# Review of a nanobody against an HPr domain protein from Paenibacillaceae

The target was an HPr domain-containing protein from Paenibacillaceae, and the binder was a nanobody, a single antibody domain that usually binds through three loops, CDR1 to CDR3.

Target sequence: MSGIGTKEIIDINRTASGFESSIVLHAGGRCIDVKSILGLTVTLVRDECYTLEIHGPDEVDAAVALLDAFAAAGLRVRMK

Starting binder: EVQLVESGGGLVQAGESLRLSCAASGSRFQPYEMGWYRQPPGKQREGVAAIIQPGRIIYAESVKGRFAISKANAKNTVYLQMNSLRPEDTAVYYCKVSNTPGGYWGQGTQVTVSS

Co-folded model of the target and the binder:
């Protein structure tokens, strides 16, 4: 069972933290703030597909950047 | 090297429609994430709409239900249909390709909506 590496988690978190928009990851009914590095480290597994929810003044930029960052980490995500 | 050319801007009255086009040249871009951005007078550039692979579309909340983005892959062209235009939509509209390092931006096309 493989977890996600520290570098990938930091890269995702750093990307999200650069945006004003709210960035939430939905995992099996749980809501995780992608700007919270602790939340990312205890939740993400490579075998699941997650849903991103992004709202805010820069939401289009954030969605593009986050989908790229998750894909680079080998994680499957879709936009809500 | 990719060049993006926007067209279709102009002066219209509130409530009218415009369709913007952005043609890509130089190389094949079928897997590209493409989008429209705008810079209102005196404000920072903001995202308007994007097509994200595979076939996902995102709109800024301020334009949902009024604007529609589409893409013709065979022509390497992305479109933005803008309906029910408001004075707040006045901006220079830019086309961008997002899934290459640094991205590529068009030169911009002015849209002015008068009340």
């Amino acid at each position: 069972m493989s977890g996600i590496g520290t570098k990938e988690i930091i890269d995702i978190n750093r990307t999200a933290s650069g945006f004003e928009s709210s960035i939430v990851l939905h995992a099996g009914g749980r809501c995780i703030d992608v700007k919270s590095i602790l939340g990312l480290t205890v939740t993400l597994v490579r075998d699941e597909c997650y849903t991103l929810e992004i709202h805010g003044p820069d939401e289009v930029d954030a969605a593009v950047a986050l989908l790229d960052a998750f894909a680079a980490a080998g994680l499957r995500v879709r936009m809500k | 090297e990719v060049q993006l050319v926007e067209s279709g801007g102009g002066l219209v009255q509130a409530g009218e429609s415009l369709r913007l086009s952005c043609a890509a040249s130089g190389s094949r871009f079928q897997p590209y994430e493409m989008g429209w951005y705008r810079q209102p007078p005196g404000k920072q550039r903001e995202g308007v709409a994007a097509i994200i692979q595979p076939g996902r579309i995102i709109y800024a909340e301020s334009v949902k239900g009024r604007f529609a983005i589409s893409k013709a892959n065979a022509k390497n062209t992305v479109y933005l249909q803008m309906n029910s235009l408001r004075p707040e939509d006045t901006a220079v509209y830019y086309c961008k390709v997002s899934n290459t390092p640094g991205g590529y931006w068009g030169q911009g096309t002015q849209v002015t909506v008068s009340s």

Numbering ran sequentially along each chain, not by an antibody scheme. The structures were computed, and every effect reported here rests on how a structure prediction model rated the interface, not on a measurement.

## The site

The target surface considered here combined a helix and neighboring strands. The helix offered a greasy strip, Val60, Ala63, Val64 and Leu67, bordered by the acids Glu59, Asp61 and Asp68. The strands added His55, Val77, Arg78 and Met79. The model could not settle on a binding position for the starting design, so its contacts were unknown. It was the first incumbent.

## Ser98 to Glu

Ser98 sat in CDR3 of the binder, a small polar residue with no assignable partner on the target. This mutation replaced it with a longer, negatively charged side chain. The design was less likely to bind, by the model, and the incumbent stayed. Glu98 had no dependable contacts either, so the structures did not explain the drop. The acids on the target make charge repulsion one possibility, no more.

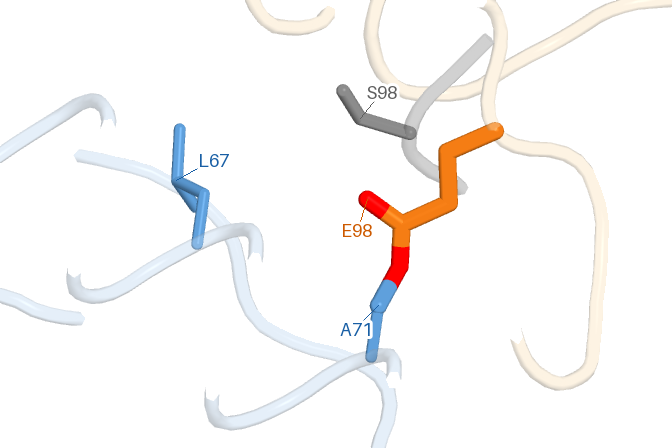
Close-up of Ser98 to Glu, with the old side chain in gray, the new one in orange, and target residues Leu67 and Ala71 in blue. The close-ups each come from a single predicted structure, whose polar contacts are dashed; the text goes by what most predictions agree on, which may be fewer bonds.

## Glu33 to Gly

Glu33 lay in CDR1, and its role in the starting design was equally unclear. Mutation to Gly removed both the negative charge and the side chain. The design ranked lower than the incumbent, which was kept. No reliable position emerged for the variant, so the contacts gave no reason. Glycine can make no side-chain contacts, which may have mattered.

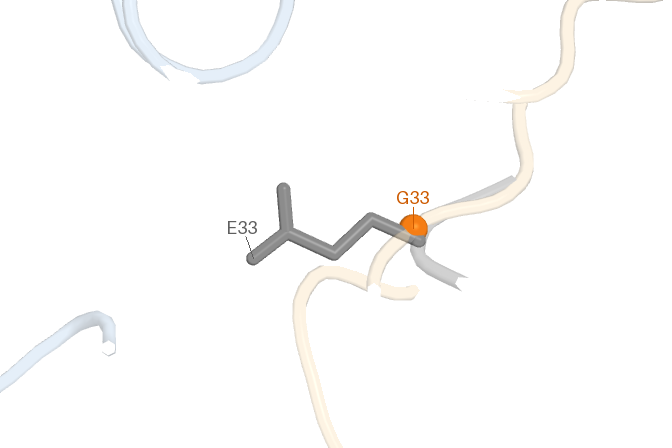
Close-up of Glu33 to Gly, with no target residue near enough to be drawn.

## Ile52 to Met

Ile52 belonged to CDR2, again without a known partner. Methionine is also hydrophobic, but longer and more flexible. Made alone, this mutation was predicted to bind worse, and the incumbent stood. With neither version placed confidently, the result could not be traced to any contact.

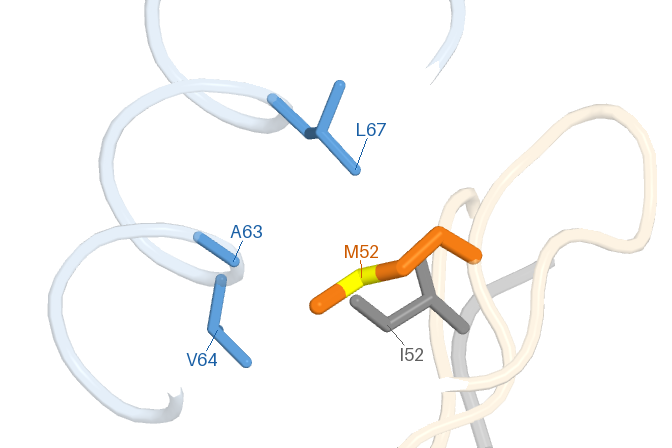
Close-up of Ile52 to Met, with target residues Ala63, Val64 and Leu67 drawn.

## Ile52 to Met, Arg56 to Gln, Tyr59 to Leu, Asn99 to Thr

This design repeated the methionine and added three mutations: Arg56 to Gln and Tyr59 to Leu in CDR2, and Asn99 to Thr in CDR3. None of the old residues had a settled contact. The design came out ahead in the prediction and became the incumbent.

The model now placed the binder. Met52 rested against target Val64 and Leu67. Gln56 lay along Leu67 and Arg78 and hydrogen-bonded to the backbone of Met79. Leu59 only grazed Val60, and Thr99 had no lasting contact. Replacing Arg56 with a neutral residue may have eased repulsion with target Arg78, though the four mutations were not separated.

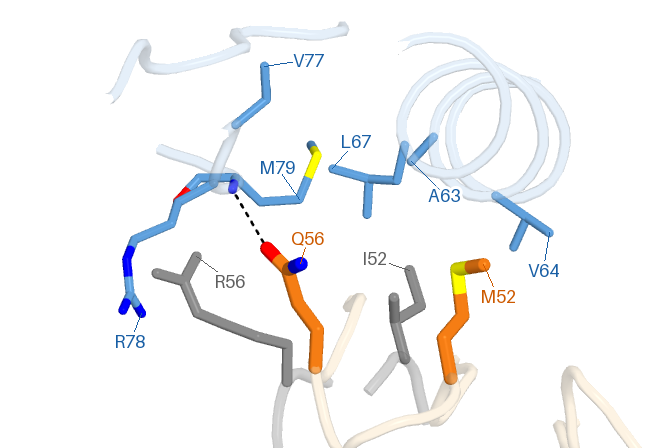
Close-up of Arg56 to Gln and Ile52 to Met, with target residues Ala63, Val64, Leu67, Val77, Arg78 and Met79 drawn.

## Ile58 to Leu, Leu59 to Gly

In the incumbent, Ile58 of CDR2 sat against target Val60, Ala63, Val64 and Leu67, while neighboring Leu59 just reached Val60. Ile58 became Leu, an isomer of the same size, and Leu59 became Gly. The predicted effect was strongly negative, and the incumbent was retained. The model lost its settled position for the binder. Leucine is branched differently from isoleucine and glycine has no side chain to offer, so either change could have contributed.

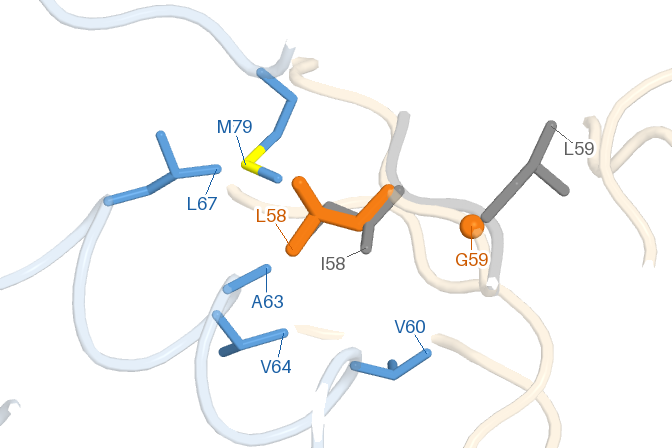
Close-up of Ile58 to Leu and Leu59 to Gly, with target residues Val60, Ala63, Val64, Leu67 and Met79 drawn.

## Ala50 to Phe

Ala50, at the start of CDR2, lightly touched target Val60 and Val64. Phenylalanine put a large aromatic ring there. The design was about as likely to bind as the incumbent, by the model, and was not carried forward. Phe50 lay against Val64, but binder Glu33 lost its own contact with Val64 and came close to target Asp68, which carries the same charge. The gain and the loss probably offset each other.

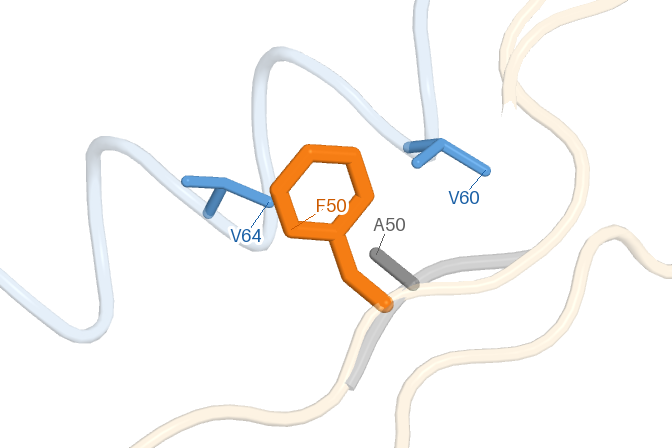
Close-up of Ala50 to Phe, with target residues Val60 and Val64 drawn.

## Gln56 to Lys

Gln56 touched target Leu67 and Arg78, and its side chain hydrogen-bonded to the backbone of Met79. Lysine is of similar length but positively charged. This single mutation ranked far lower, and the incumbent stayed. No confident placement survived. A likely reason is charge: lysine would bring a second positive group near target Arg78.

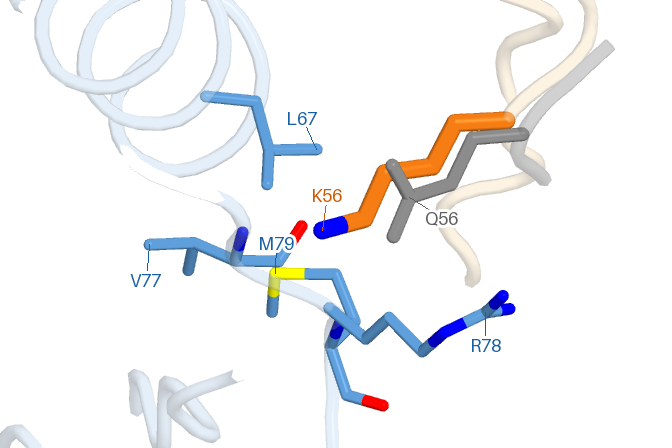
Close-up of Gln56 to Lys, with target residues Leu67, Val77, Arg78 and Met79 drawn.

## Gln56 to Ile, Ile58 to Phe

Here Gln56, with its hydrogen bond to the Met79 backbone, became Ile, and Ile58, set against the greasy helix strip, became Phe. The design was predicted to bind much worse, and the incumbent was kept. The binder could no longer be placed with confidence. The side chain of isoleucine cannot hydrogen-bond as glutamine's did, which may explain part of the loss; the share due to Phe58 is unknown.

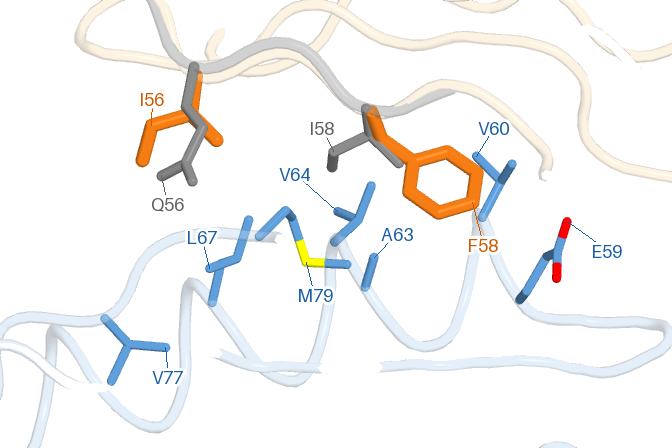
Close-up of Ile58 to Phe and Gln56 to Ile, with target residues Glu59, Val60, Ala63, Val64, Leu67, Val77 and Met79 drawn.

## Ile58 to Pro, Leu59 to Pro

Both neighbors were changed to proline: Ile58, which covered target Val60, Ala63, Val64 and Leu67, and Leu59, which grazed Val60. By the model, the design was far less likely to bind, so the incumbent stood. All settled contacts vanished. Proline restricts the backbone, and two in a row may have disturbed the shape of CDR2 as well as removing the original side chains.

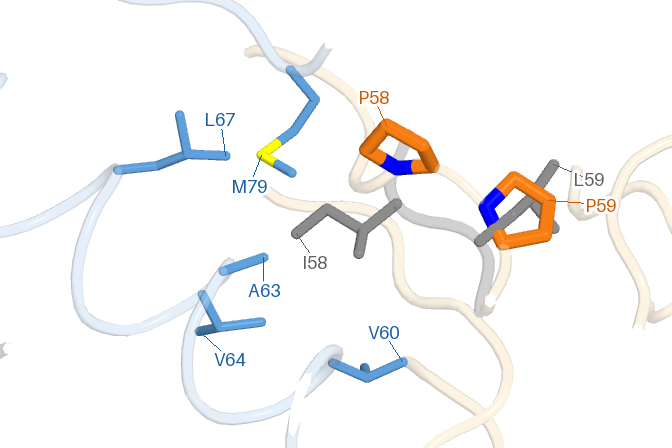
Close-up of Ile58 to Pro and Leu59 to Pro, with target residues Val60, Ala63, Val64, Leu67 and Met79 drawn.

## Ala50 to Asp, Gln56 to Glu, Ile58 to Glu, Leu59 to Glu

This design placed four acids in CDR2. They replaced Ala50 and Leu59, both light contacts, Gln56 with its hydrogen bond, and Ile58 with its broad hydrophobic contact. It fell far behind the incumbent in the prediction and was dropped. No dependable interface remained. The likely problem was negative charge facing a hydrophobic strip edged with target acids, though no one mutation can be blamed.

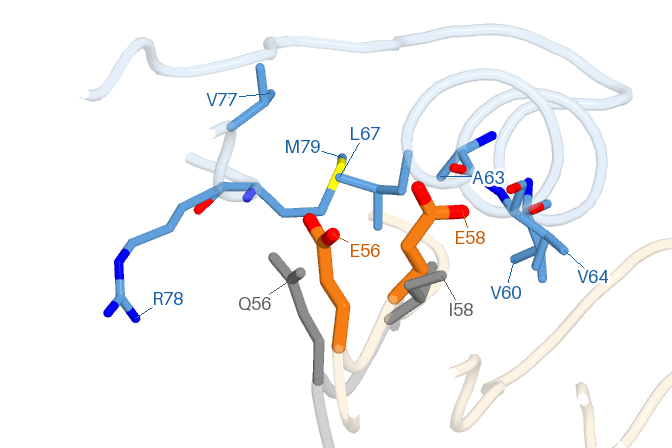
Close-up of Gln56 to Glu and Ile58 to Glu, with target residues Val60, Ala63, Val64, Leu67, Val77, Arg78 and Met79 drawn.

## Ala50 to Tyr, Gln56 to Tyr

Ala50, lightly touching target Val60 and Val64, and Gln56, bonded to the Met79 backbone, both became Tyr. The predicted effect was negative and large, and the incumbent remained. The model found no reliable position. Since phenylalanine at 50 had been tolerated, the bulky ring at 56 is the likelier culprit, but the pair was never split.

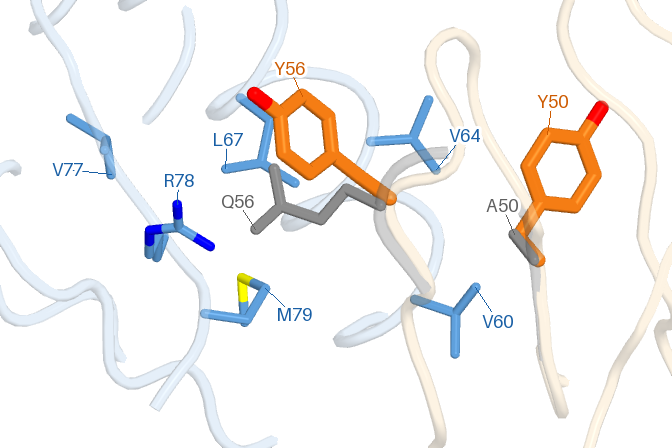
Close-up of Gln56 to Tyr and Ala50 to Tyr, with target residues Val60, Val64, Leu67, Val77, Arg78 and Met79 drawn.

## Leu59 to Tyr, Thr100 to Ala

Leu59 grazed target Val60, and Thr100 in CDR3 had no steady contact. The first became Tyr, as in the starting design, and the second Ala. The design ranked lower, and the incumbent stayed. Tyr59 still only brushed Val60, and Ala100 still touched nothing consistently. The contacts therefore do not explain the decline.

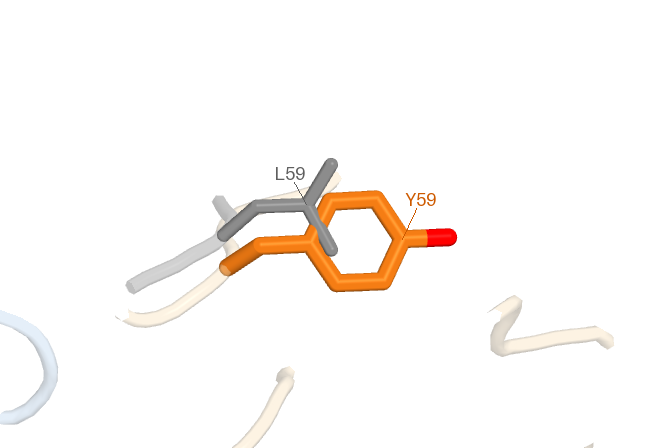
Close-up of Leu59 to Tyr, with no target residue near enough to be drawn.

## Glu33 to Asn

Glu33 in CDR1 now rested against target Val64. Asparagine is shorter and neutral but still polar. The design was more likely to bind, by the model, and became the incumbent. Asn33 formed a hydrogen bond to target Asp68. Removing a negative charge near that acid while keeping a polar group probably helped.

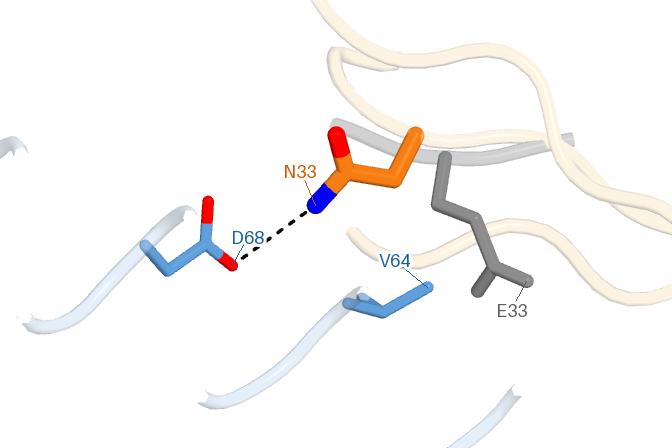
Close-up of Glu33 to Asn, with target residues Val64 and Asp68 drawn.

## Arg28 to Lys, Pro54 to Asp

Neither Arg28 in CDR1 nor Pro54 in CDR2 had a steady target contact. The first mutation kept a positive charge; the second introduced a negative one. Together they ranked higher, and this design became the incumbent. Lys28 remained without a partner, while Asp54 came just within reach of target Arg78. That opposite charge is a plausible source of the gain, but the two mutations were not tested apart.

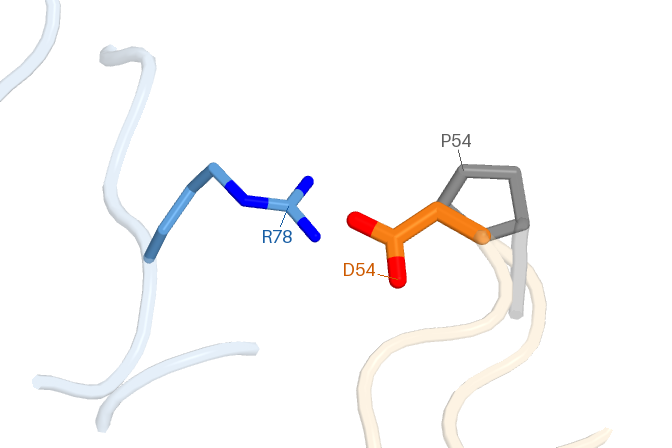
Close-up of Pro54 to Asp, with target residue Arg78 drawn.

## Pro31 to Leu

Pro31, in CDR1, made no steady contact with the target. Leucine offered a more flexible hydrophobic side chain. The prediction barely moved, and the incumbent was kept. Leu31 found no lasting partner either, which fits a position outside the modelled interface.

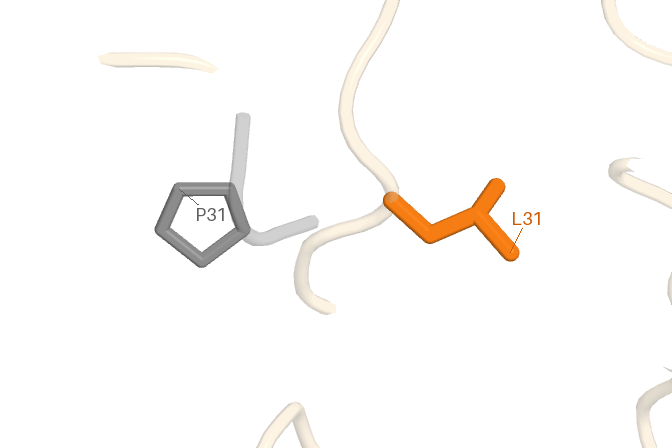
Close-up of Pro31 to Leu, with no target residue near enough to be drawn.

## Ile57 to Glu

Ile57 sat in CDR2 between two contact residues but had no steady target contact of its own. The mutation exchanged a hydrophobic side chain for an acid. The design came out level with the incumbent and was not adopted. Glu57 also stayed clear of the target, while binder Asn33 gained contact with Val64. The side chain at 57 probably points to no critical partner.

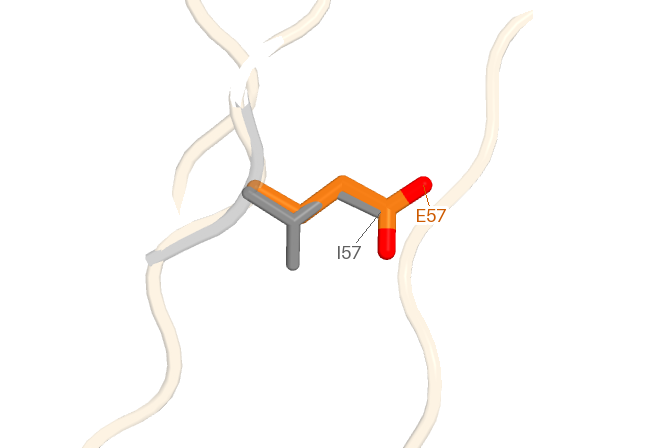
Close-up of Ile57 to Glu, with no target residue near enough to be drawn.

## Gln56 to Asn, Ile58 to Ala, Leu59 to Tyr, Ser98 to Gly

By this point Gln56 hydrogen-bonded to the backbones of target Val77 and Met79 and lay against Arg78. It became Asn. Ile58, covering the helix strip, became Ala; Leu59, brushing target Glu59 and Val60, became Tyr; and Ser98, without steady contact, became Gly.

The design was predicted to bind about as well as the incumbent, which stayed. Asn56 kept both backbone hydrogen bonds and touched Leu67 as well as Arg78. Ala58 retained only light contact with Ala63 and Met79, Tyr59 behaved like Leu59, and Gly98 had no steady partner. The shared amide group of Gln and Asn may have helped offset the smaller side chain at 58.

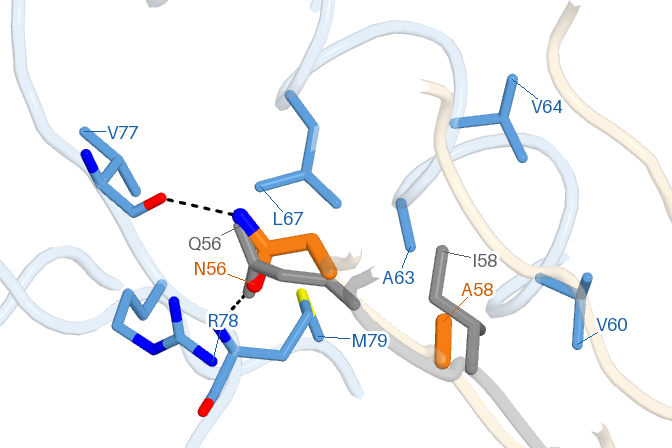
Close-up of Gln56 to Asn and Ile58 to Ala, with target residues Val60, Ala63, Val64, Leu67, Val77, Arg78 and Met79 drawn.

## Ala50 to Leu, Met52 to Val, Asp54 to Arg, Gln56 to Arg

Four CDR2 residues changed: Ala50, a light contact; Met52, set against target Val64 and Leu67; Asp54, near Arg78; and Gln56, bonded to the Val77 and Met79 backbones. The design ranked far lower, and the incumbent was retained. Its interface could not be placed. Two new arginines near target Arg78 probably caused repulsion, although the other changes may have contributed.

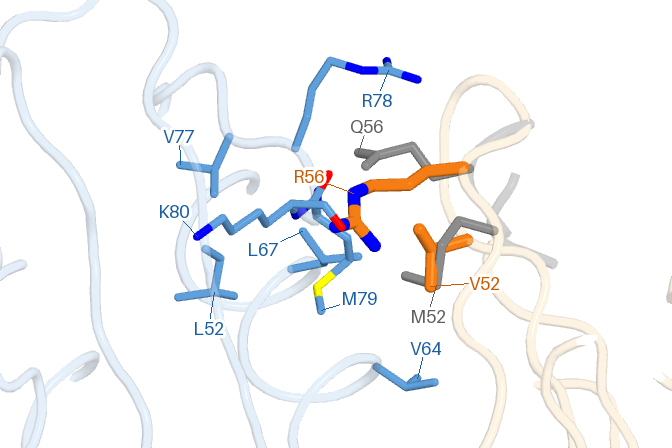
Close-up of Gln56 to Arg and Met52 to Val, with target residues Leu52, Val64, Leu67, Val77, Arg78, Met79 and Lys80 drawn.

## Asp54 to Glu, Ile58 to Gly

Asp54 lightly touched target Arg78, and Ile58 covered Val60, Ala63, Val64 and Leu67. Glu kept the negative charge at 54; Gly removed the side chain at 58. The design was much less likely to bind, by the model, and the incumbent stood. No settled contacts remained. Loss of the hydrophobic side chain at 58 is the likelier reason, though the pair was not separated.

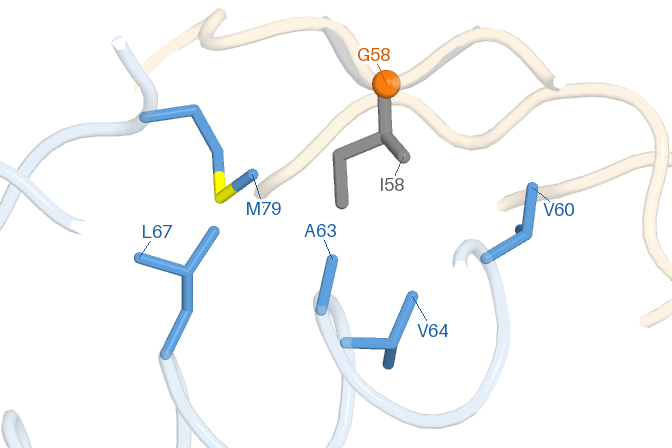
Close-up of Ile58 to Gly, with target residues Val60, Ala63, Val64, Leu67 and Met79 drawn.

## The final design

The last incumbent was the overall best. It combined Arg28 to Lys, Glu33 to Asn, Ile52 to Met, Pro54 to Asp, Arg56 to Gln, Tyr59 to Leu and Asn99 to Thr, and was predicted to bind far better than the starting design. The model held its interface with moderate confidence.

Final binder: EVQLVESGGGLVQAGESLRLSCAASGSKFQPYNMGWYRQPPGKQREGVAAIMQDGQIILAESVKGRFAISKANAKNTVYLQMNSLRPEDTAVYYCKVSTTPGGYWGQGTQVTVSS

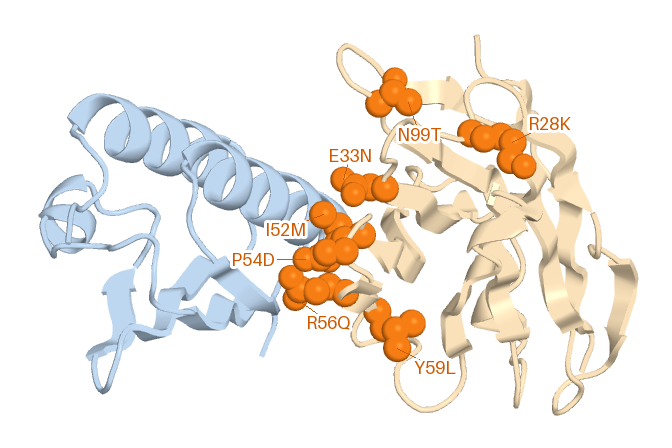
The whole final complex, with the target in pale blue, the binder in pale orange, and side chains that differ from the start as orange spheres.

## What this target wants from a binder

The predictions favor a CDR2 that covers the greasy helix strip and reaches the neighboring strand. Ile58 made the broadest hydrophobic contact, with Met52 beside it on target Val64 and Leu67. At 58, Leu, Phe, Pro, Glu and Gly all appeared in designs that fell far behind, always with other mutations. Ala held level in one combination, so isoleucine looks favored but not proven essential. Methionine at 52 lost ground alone in the starting design, yet belonged to the combination that first gave a settled interface, so its value seems to depend on its surroundings.

Position 56 favored a neutral amide. Gln hydrogen-bonded to the target strand's backbone, and Asn did so too in a design that held level. Lys alone was strongly unfavorable, and Arg, Glu, Ile and Tyr all appeared in combinations that did much worse. Positive charge near target Arg78 is best avoided; Asp54 may suit that area, but its benefit was not isolated.

At position 33, the predictions favored Asn, a neutral polar partner for target Asp68, over Glu. Gly lost ground in the starting design. Two framework residues, never varied, also supported the modelled interface: Tyr37 contacted and hydrogen-bonded with target Asp61, and the backbone of Glu61 hydrogen-bonded to target Glu59. Both are sensible to preserve.

Other positions appeared more permissive. Phe at 50 was tolerated alone, as were Leu at 31 and Glu at 57. Position 59 made only light contact, and its preference remains unclear. CDR3 had no steady contact in the final model, so it offers room to explore, though Glu at 98 was unfavorable in the starting design. Above all, the predictions argue against crowding CDR2 with acids or prolines.